The target was a thioesterase from Hydrocarboniphaga effusa.

Target sequence: MLSLVAEARSRYFASLGYDEDAVEGLATTITDVLWLYKAEAFHGDVLSVEMVADDYNKYGFDLLYRMTRKSDGREIGRGKHGIVFIDLQQRKVARVPPQFRVKADALGN

Starting minibinder sequence: MKEYVIDKPFKIKQIGEDIFVIELETTKGEKIVFIVRLNEFIKTNEDILKQLIKTLKQVLGEEFSVEKNSDGTYKIIQ

Here is the predicted structure of the unmutated complex.
């Protein structure tokens, strides 16, 4: 379950044109993981993962996830990653890049 | 707002110095896993800790606050 969510996170950044370690010159790190298990998924299930960036603060945001089984629409689970931007050259947290937020807002319906 | 309804006791398990795992159950028997990592970047930044407190309140239903230590780091207290 959580490895599938980590894959989805990478695809989220890729859909905005980024590597998760190179977003407008910044890296990202995860502060927290929250997952609610609603139902079991079985081998062969085809799962849909919806993702949206929300709950912004100065240095980061939550990437929200909702996972459903395509065959019957059953919600398998939902959760989030807390994400913070890091300036690796200065070795400190960095503000959410404005261009990231513009792209994320345009995608996140 | 996301809603997580719990009314059972929870336990916090610490892994190493900076990772905390909280396992919970909703009133419907649904499992929740919450993992928090408090590395050096996180524990020195009040805004990030306040965001974590919002998640803690949402998940645990309890009030938490941030207290500044004399060395400039912050801690979360109940």
């Amino acid at each position: 379950m959580l490895s599938l969510v980590a894959e989805a996170r990478s695809r989220y950044f890729a859909s905005l044109g980024y590597d998760e370690d190179a977003v407008e010159g910044l890296a990202t790190t995860i502060t927290d993981v929250l997952w609610l298990y609603k139902a079991e998924a079985f081998h062969g299930d085809v799962l849909s993962v919806e993702m949206v960036a929300d709950d912004y603060n100065k240095y980061g945001f939550d990437l929200l996830y909702r996972m459903t089984r395509k065959s019957d629409g059953r919600e398998i689970g939902r959760g989030k990653h807390g994400i913070v931007f890091i300036d690796l050259q200065q070795r400190k947290v960095a503000r959410v890049p404005p261009q990231f937020r513009v792209k994320a807002d345009a995608l996140g319906n | 707002m996301k809603e997580y309804v719990i009314d059972k006791p929870f336990k916090i398990k610490q892994i190493g110095e900076d990772i905390f795992v909280i396992e919970l159950e909703t009133t419907k028997g649904e499992k929740i896993v919450f993992i928090v990592r408090l590395n050096e970047f996180i524990k020195t930044n009040e805004d990030i800790l306040k965001q974590l407190i919002k998640t803690l309140k949402q998940v645990l239903g309890e009030e938490f606050s941030v207290e500044k230590n004399s060395d400039g780091t912050y801690k979360i207290i109940q």

Binding was never measured; every structure and outcome described here was predicted by computation.

The double mutation F34Y/V36I merited a look, because it improved predicted binding. Both positions lay in the binder's third strand, which paired with a strand of the target. Phe34 had rested against target Asp32 and Leu34; tyrosine kept those contacts, reached target Val33 and hydrogen-bonded to Asp32. Binder residue 36 only grazed the target before and after. The added hydroxyl was a plausible source of the gain, although the mutations were not tested separately. This variant became the parent sequence.

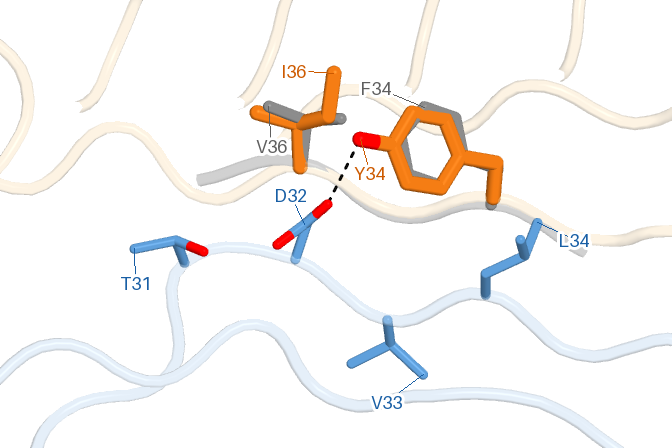
F34Y and V36I beside target Thr31, Asp32, Val33 and Leu34, with old side chains gray, new ones orange and target residues blue. These views use one predicted model apiece and draw its polar contacts as dashes; only those that persist from model to model count as bonds in the text.

Next came E30I with K54N, predicted to be a looser binder than the parent sequence. Glu30, in the binder's third strand, had lain against target Lys38 and formed a salt bridge with it, whereas isoleucine hardly reached the target. In the binder's helix, asparagine gave up the salt bridge from Lys54 to target Asp55. Losing these charge pairs offered a likely explanation, and neither mutation was kept.

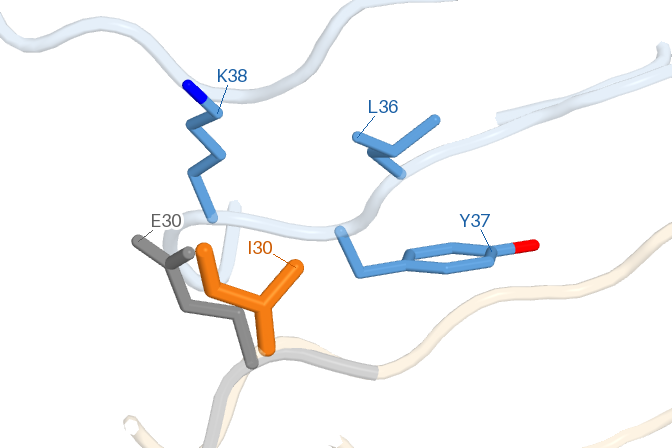
E30I near target Leu36, Tyr37 and Lys38.

The E30A/T55I variant was predicted to bind far worse and was discarded. No reliable binding arrangement emerged, so its contacts could not be read. Alanine could not have reproduced the salt bridge from binder Glu30 to target Lys38, nor isoleucine the hydrogen bond from helical Thr55 to target Lys80, but their shares in the loss remained unknown.

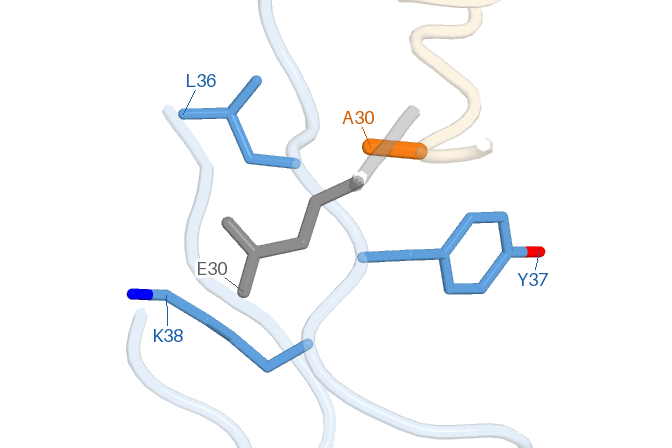
The E30A site with target Leu36, Tyr37 and Lys38.

K31R with K54E was notable for leaving predicted binding about the same. Like lysine, binder Arg31 lay against target Tyr37 and paired with it through the backbone, an interaction open to either residue. Binder Glu54 lost the salt bridge to target Asp55 without evident cost, which suggested that this bridge was dispensable and that Glu30 had been the greater loss in E30I/K54N. The parent sequence was retained.

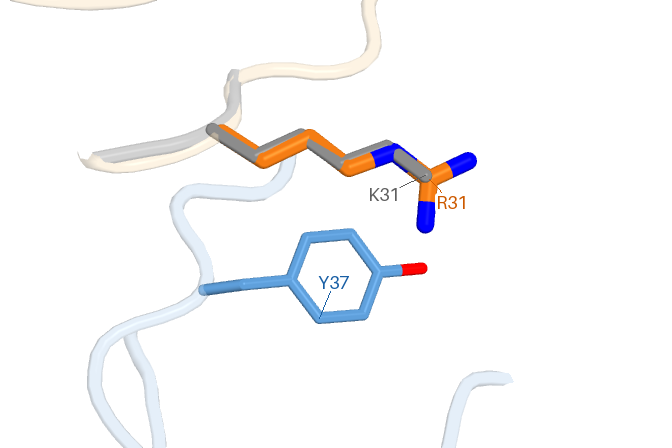
K31R alongside target Tyr37.

The helix mutations K54Y and T55R gave a variant indistinguishable from the parent sequence in predicted binding, and were not adopted. Binder Tyr54 found no lasting contact. Arg55 replaced threonine's hydrogen bond to target Lys80 with a salt bridge to target Asp62 and a hydrogen bond to the backbone of target Asp55. It also brought a positive charge close to Lys80, so attraction and repulsion may have roughly cancelled.

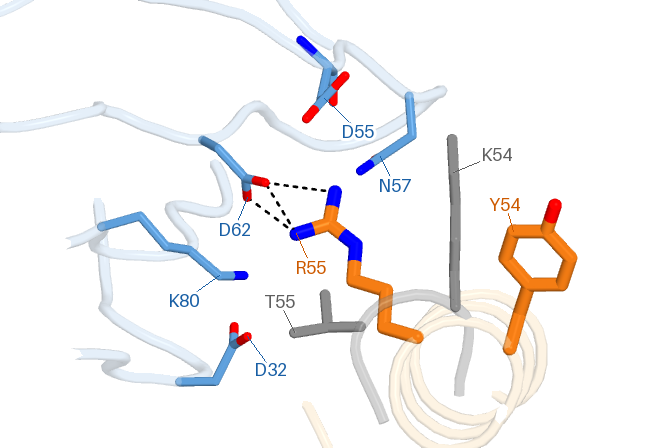
T55R and K54Y with target Asp32, Asp55, Asn57, Asp62 and Lys80.

The Y34L/V59E variant was predicted to bind less well and was set aside. Leucine at binder position 34 still touched target Leu34, but lost tyrosine's hydrogen bond to target Asp32 and its packing against Asp32 and Val33. In the helix, Glu59 maintained valine's contact with target Leu34 while placing a charge beside that nonpolar side chain. Either the missing ring or the new charge could have been responsible.

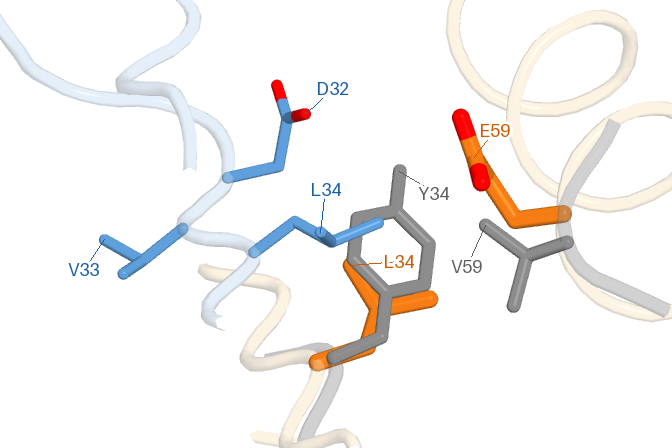
Y34L and V59E near target Asp32, Val33 and Leu34.

I42V with T55R deserved attention because it impaired predicted binding. Binder residue 42, in the loop after the third strand, still met target Thr31 as the smaller valine. Binder Arg55 again paired with target Asp62 and approached the like charge of Lys80, this time without the backbone hydrogen bond. Since T55R had been tolerated alongside K54Y, the loss might have reflected either the shorter loop side chain or a less favorable arginine position. The parent sequence stood.

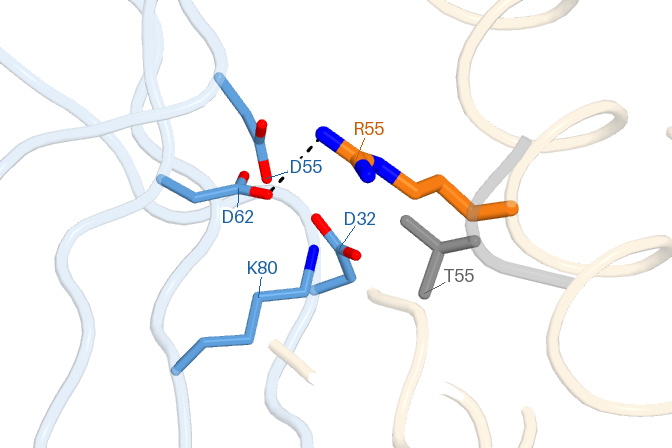
T55R among target Asp32, Asp55, Asp62 and Lys80.

Y4I with Q51R was computed to be roughly a match for the parent sequence, which stayed in place. Near the binder's amino terminus, isoleucine lost the contact Tyr4 had made with target Leu36. In the helix, Arg51 preserved glutamine's packing against target Asn57, added a salt bridge to target Asp62 and hydrogen-bonded to the backbone of target Asp55. These gains may have offset the loss, or neither site may have mattered much.

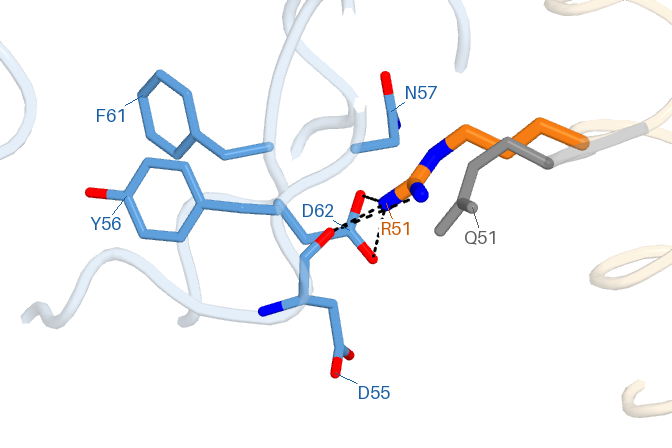
Q51R with target Asp55, Tyr56, Asn57, Phe61 and Asp62.

The E30D/K31V variant was expected to bind worse and was not carried forward. Binder Asp30 retained the salt bridge to target Lys38, and Val31 retained both backbone pairing and packing with target Tyr37. The contacts therefore did not explain the decline. Shorter side chains might have made the same interactions with poorer geometry.

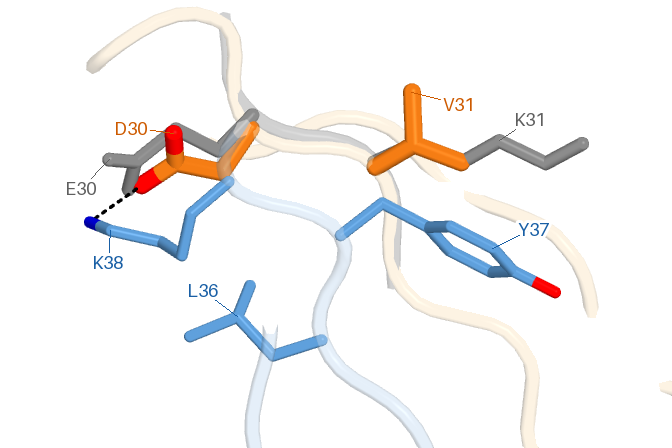
E30D and K31V beside target Leu36, Tyr37 and Lys38.

Y34F with Q51K was of interest because predicted binding scarcely moved. Restoring phenylalanine to the binder's strand removed the hydrogen bond to target Asp32 and the contact with target Val33. Binder Lys51 stayed against target Asn57 and gained a salt bridge to Asp62, though near the positive Lys80. Either lysine compensated, or the tyrosine hydroxyl mattered less than the first variant had implied. The parent sequence kept Tyr34 and Gln51.

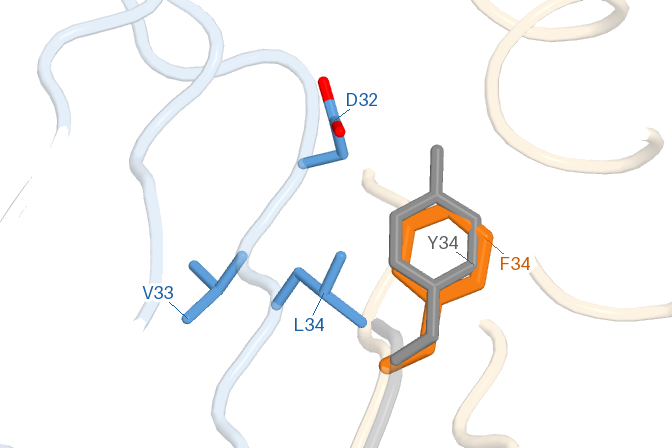
Y34F next to target Asp32, Val33 and Leu34.

The combination of N45M and I48H was predicted to be far looser than the parent sequence and was rejected. It yielded no dependable model of the complex. In the parent, binder Asn45 had touched target Tyr59 from the loop, while Ile48 in the helix sat against target Tyr59, Val84 and Val93. A polar histidine seemed ill suited to that hydrophobic patch, although methionine's contribution could not be separated.

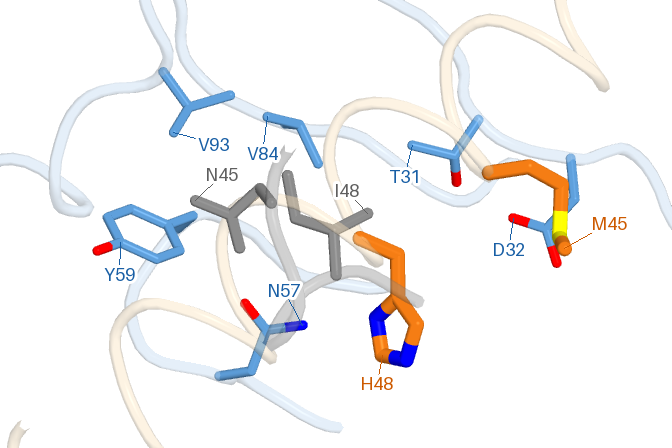
I48H and N45M, with the variant superimposed on the earlier design's pose, near target Asn57, Tyr59, Val84 and Val93.

The T26A/L52V variant was predicted to bind more weakly and was dropped. Thr26, in the binder's second strand, had only brushed target Leu36, so alanine gave up little direct contact. Leu52 in the helix had packed against target Asp32, whereas the shorter valine merely skimmed target Thr31. Lost reach from helix to target strand was the more apparent explanation.

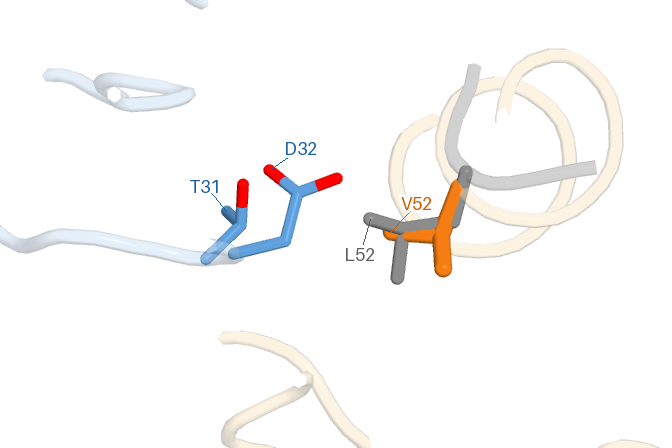
L52V opposite target Thr31 and Asp32.

R37L with F41M was worth examining for its essentially unchanged predicted binding. Binder Leu37 kept the backbone pairing with target Thr31 and added packing against target Ile30. In the following loop, methionine covered the same target residues as Phe41, namely Ile86, Arg91 and Lys92, suggesting that a flexible nonpolar chain could stand in for the ring. Nearby, binder Asn39 and Glu40 lost their polar links to target Thr29 and Arg91. The parent sequence was unchanged.

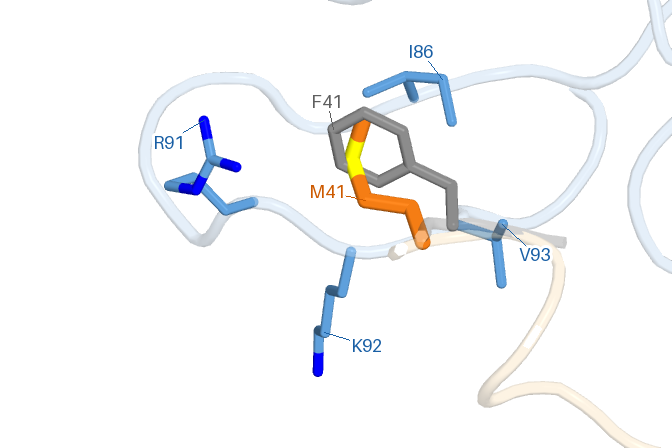
F41M against target Ile86, Arg91, Lys92 and Val93.

E30K with E40V was expected to be much weaker than the parent sequence and went no further. The complex could not be modelled with confidence. Binder Glu30 and the loop residue Glu40 had formed salt bridges with target Lys38 and Arg91, respectively. Both acids were now gone, and lysine at position 30 would presumably have repelled its former partner. As with the earlier replacements of Glu30, a second mutation prevented firm attribution.

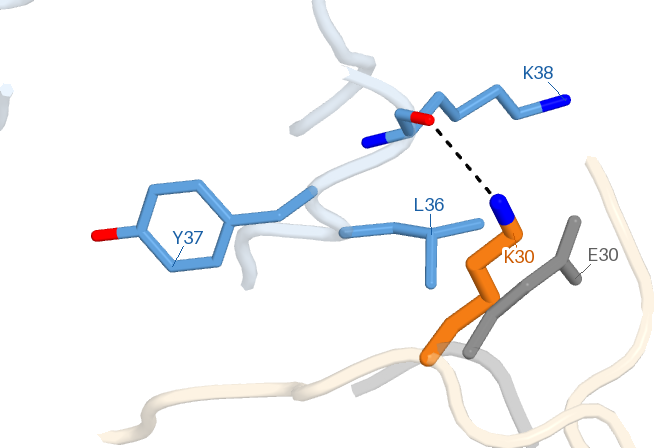
The E30K site with target Leu36, Tyr37 and Lys38.

The I53V/T55S variant was predicted to bind better and became the new parent sequence. Neither residue at binder position 53 made a lasting target contact, and Ser55 only grazed target Asp32 and Lys80, giving up threonine's hydrogen bond. These contacts did not account for the gain. Elsewhere, binder Met1, Glu30 and Ile32 gained packing against target Gly79, Leu36 and Leu34, respectively, so trimming the helix may have let the binder settle differently.

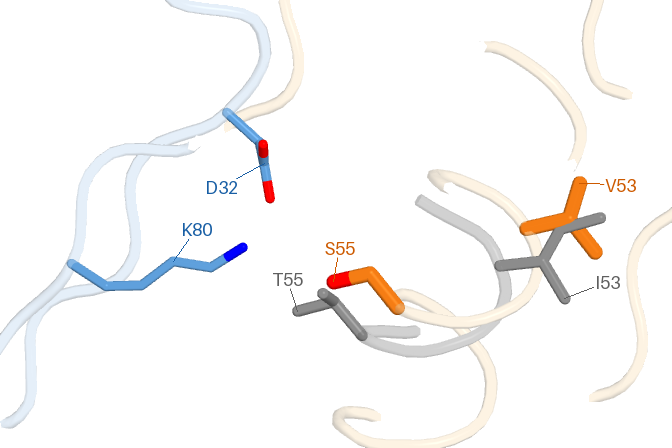
T55S and I53V with target Asp32 and Lys80.

K2E with I32Y warranted a look, because it sharply impaired predicted binding. Binder residue 2 had no lasting target contact in either form, and Tyr32 in the third strand lay against target Leu34 and Leu36 just as isoleucine had. Binder Met1, however, lost its contacts with target Leu34 and Gly79. The bulkier ring or the reversed charge may have displaced the amino terminus, though the size of the loss was not well explained. Both mutations were discarded.

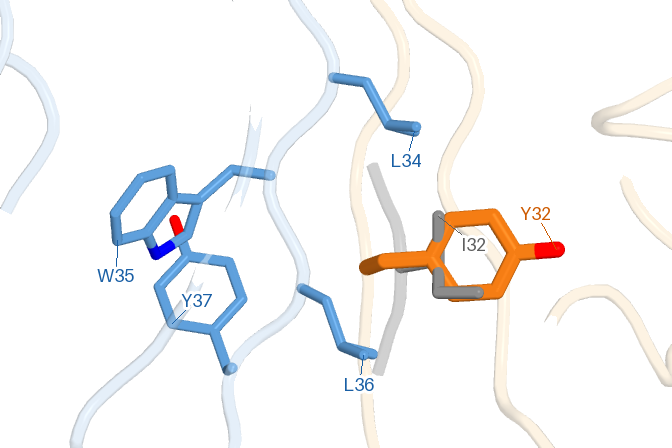
I32Y beside target Leu34, Trp35, Leu36 and Tyr37.

L52R with S55T was computed to be far looser than the parent sequence and was not retained. Binder Arg52 gained a salt bridge to target Asp32 and a hydrogen bond to the backbone of target Thr31, while Thr55 restored the hydrogen bond to target Lys80. Meanwhile, binder Ile32, Asn39 and Asn45 lost contacts with target Leu34, Thr29 and Val93. Because threonine had served in earlier parents, arginine was the likelier main cause. Burying a long, charged side chain in leucine's place may have cost more than its new bonds returned.

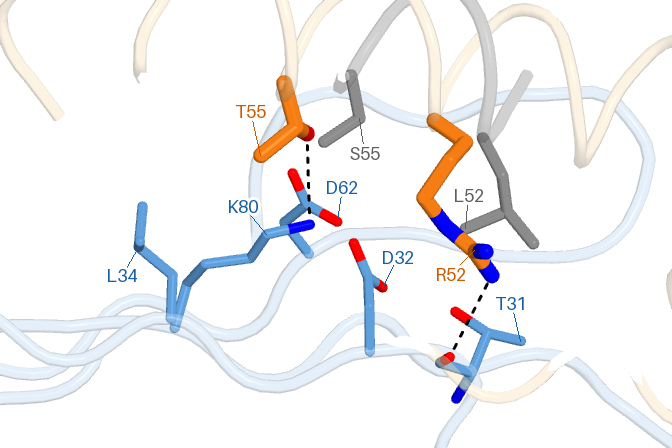
L52R and S55T among target Thr31, Asp32, Leu34, Asp62 and Lys80.

The best design overall carried F34Y, V36I, I53V and T55S. It had a confidently modelled interface and was predicted to bind far better than the starting sequence.

Final sequence: MKEYVIDKPFKIKQIGEDIFVIELETTKGEKIVYIIRLNEFIKTNEDILKQLVKSLKQVLGEEFSVEKNSDGTYKIIQ

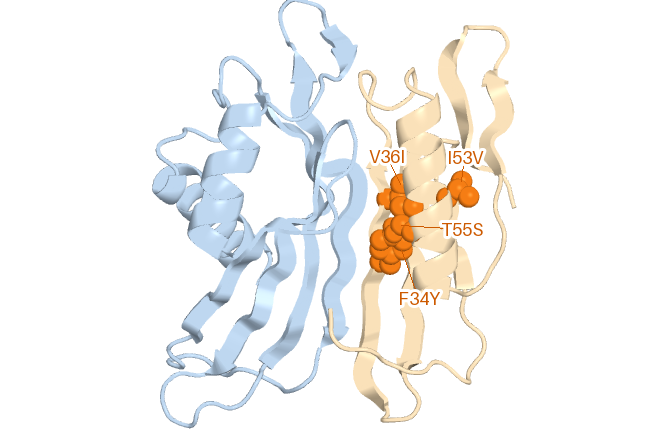
The final complex, with the target pale blue, the binder pale orange and side chains that differ from the start shown as orange spheres.

Taken together, the predictions favored a binder strand whose residues 31, 33, 35 and 37 paired through the backbone with target Tyr37, Trp35, Val33 and Thr31. Along that strand, they favored glutamate at position 30 opposite target Lys38, isoleucine at 32 against target Leu34 and Leu36, and an aromatic ring at 34, with tyrosine able to hydrogen-bond to target Asp32. In the loop, the best design placed Glu40 opposite target Arg91 and a sizeable nonpolar residue at 41 against target Ile86. In the helix, the predictions favored Ile48 on the patch formed by target Tyr59, Val84 and Val93, Leu52 against target Thr31 and Asp32, and a small serine at 55 together with Val53. Binder positions 51 and 54 appeared tolerant of change.

Since mutations always came in pairs, these preferences remained inferences. The predictions argued against replacing binder Glu30, enlarging Ile32, making position 48 polar, and shortening or charging Leu52. They also gave little reason to pursue extra salt bridges, as those made to target Asp62 or Asp32 never came with better predicted binding.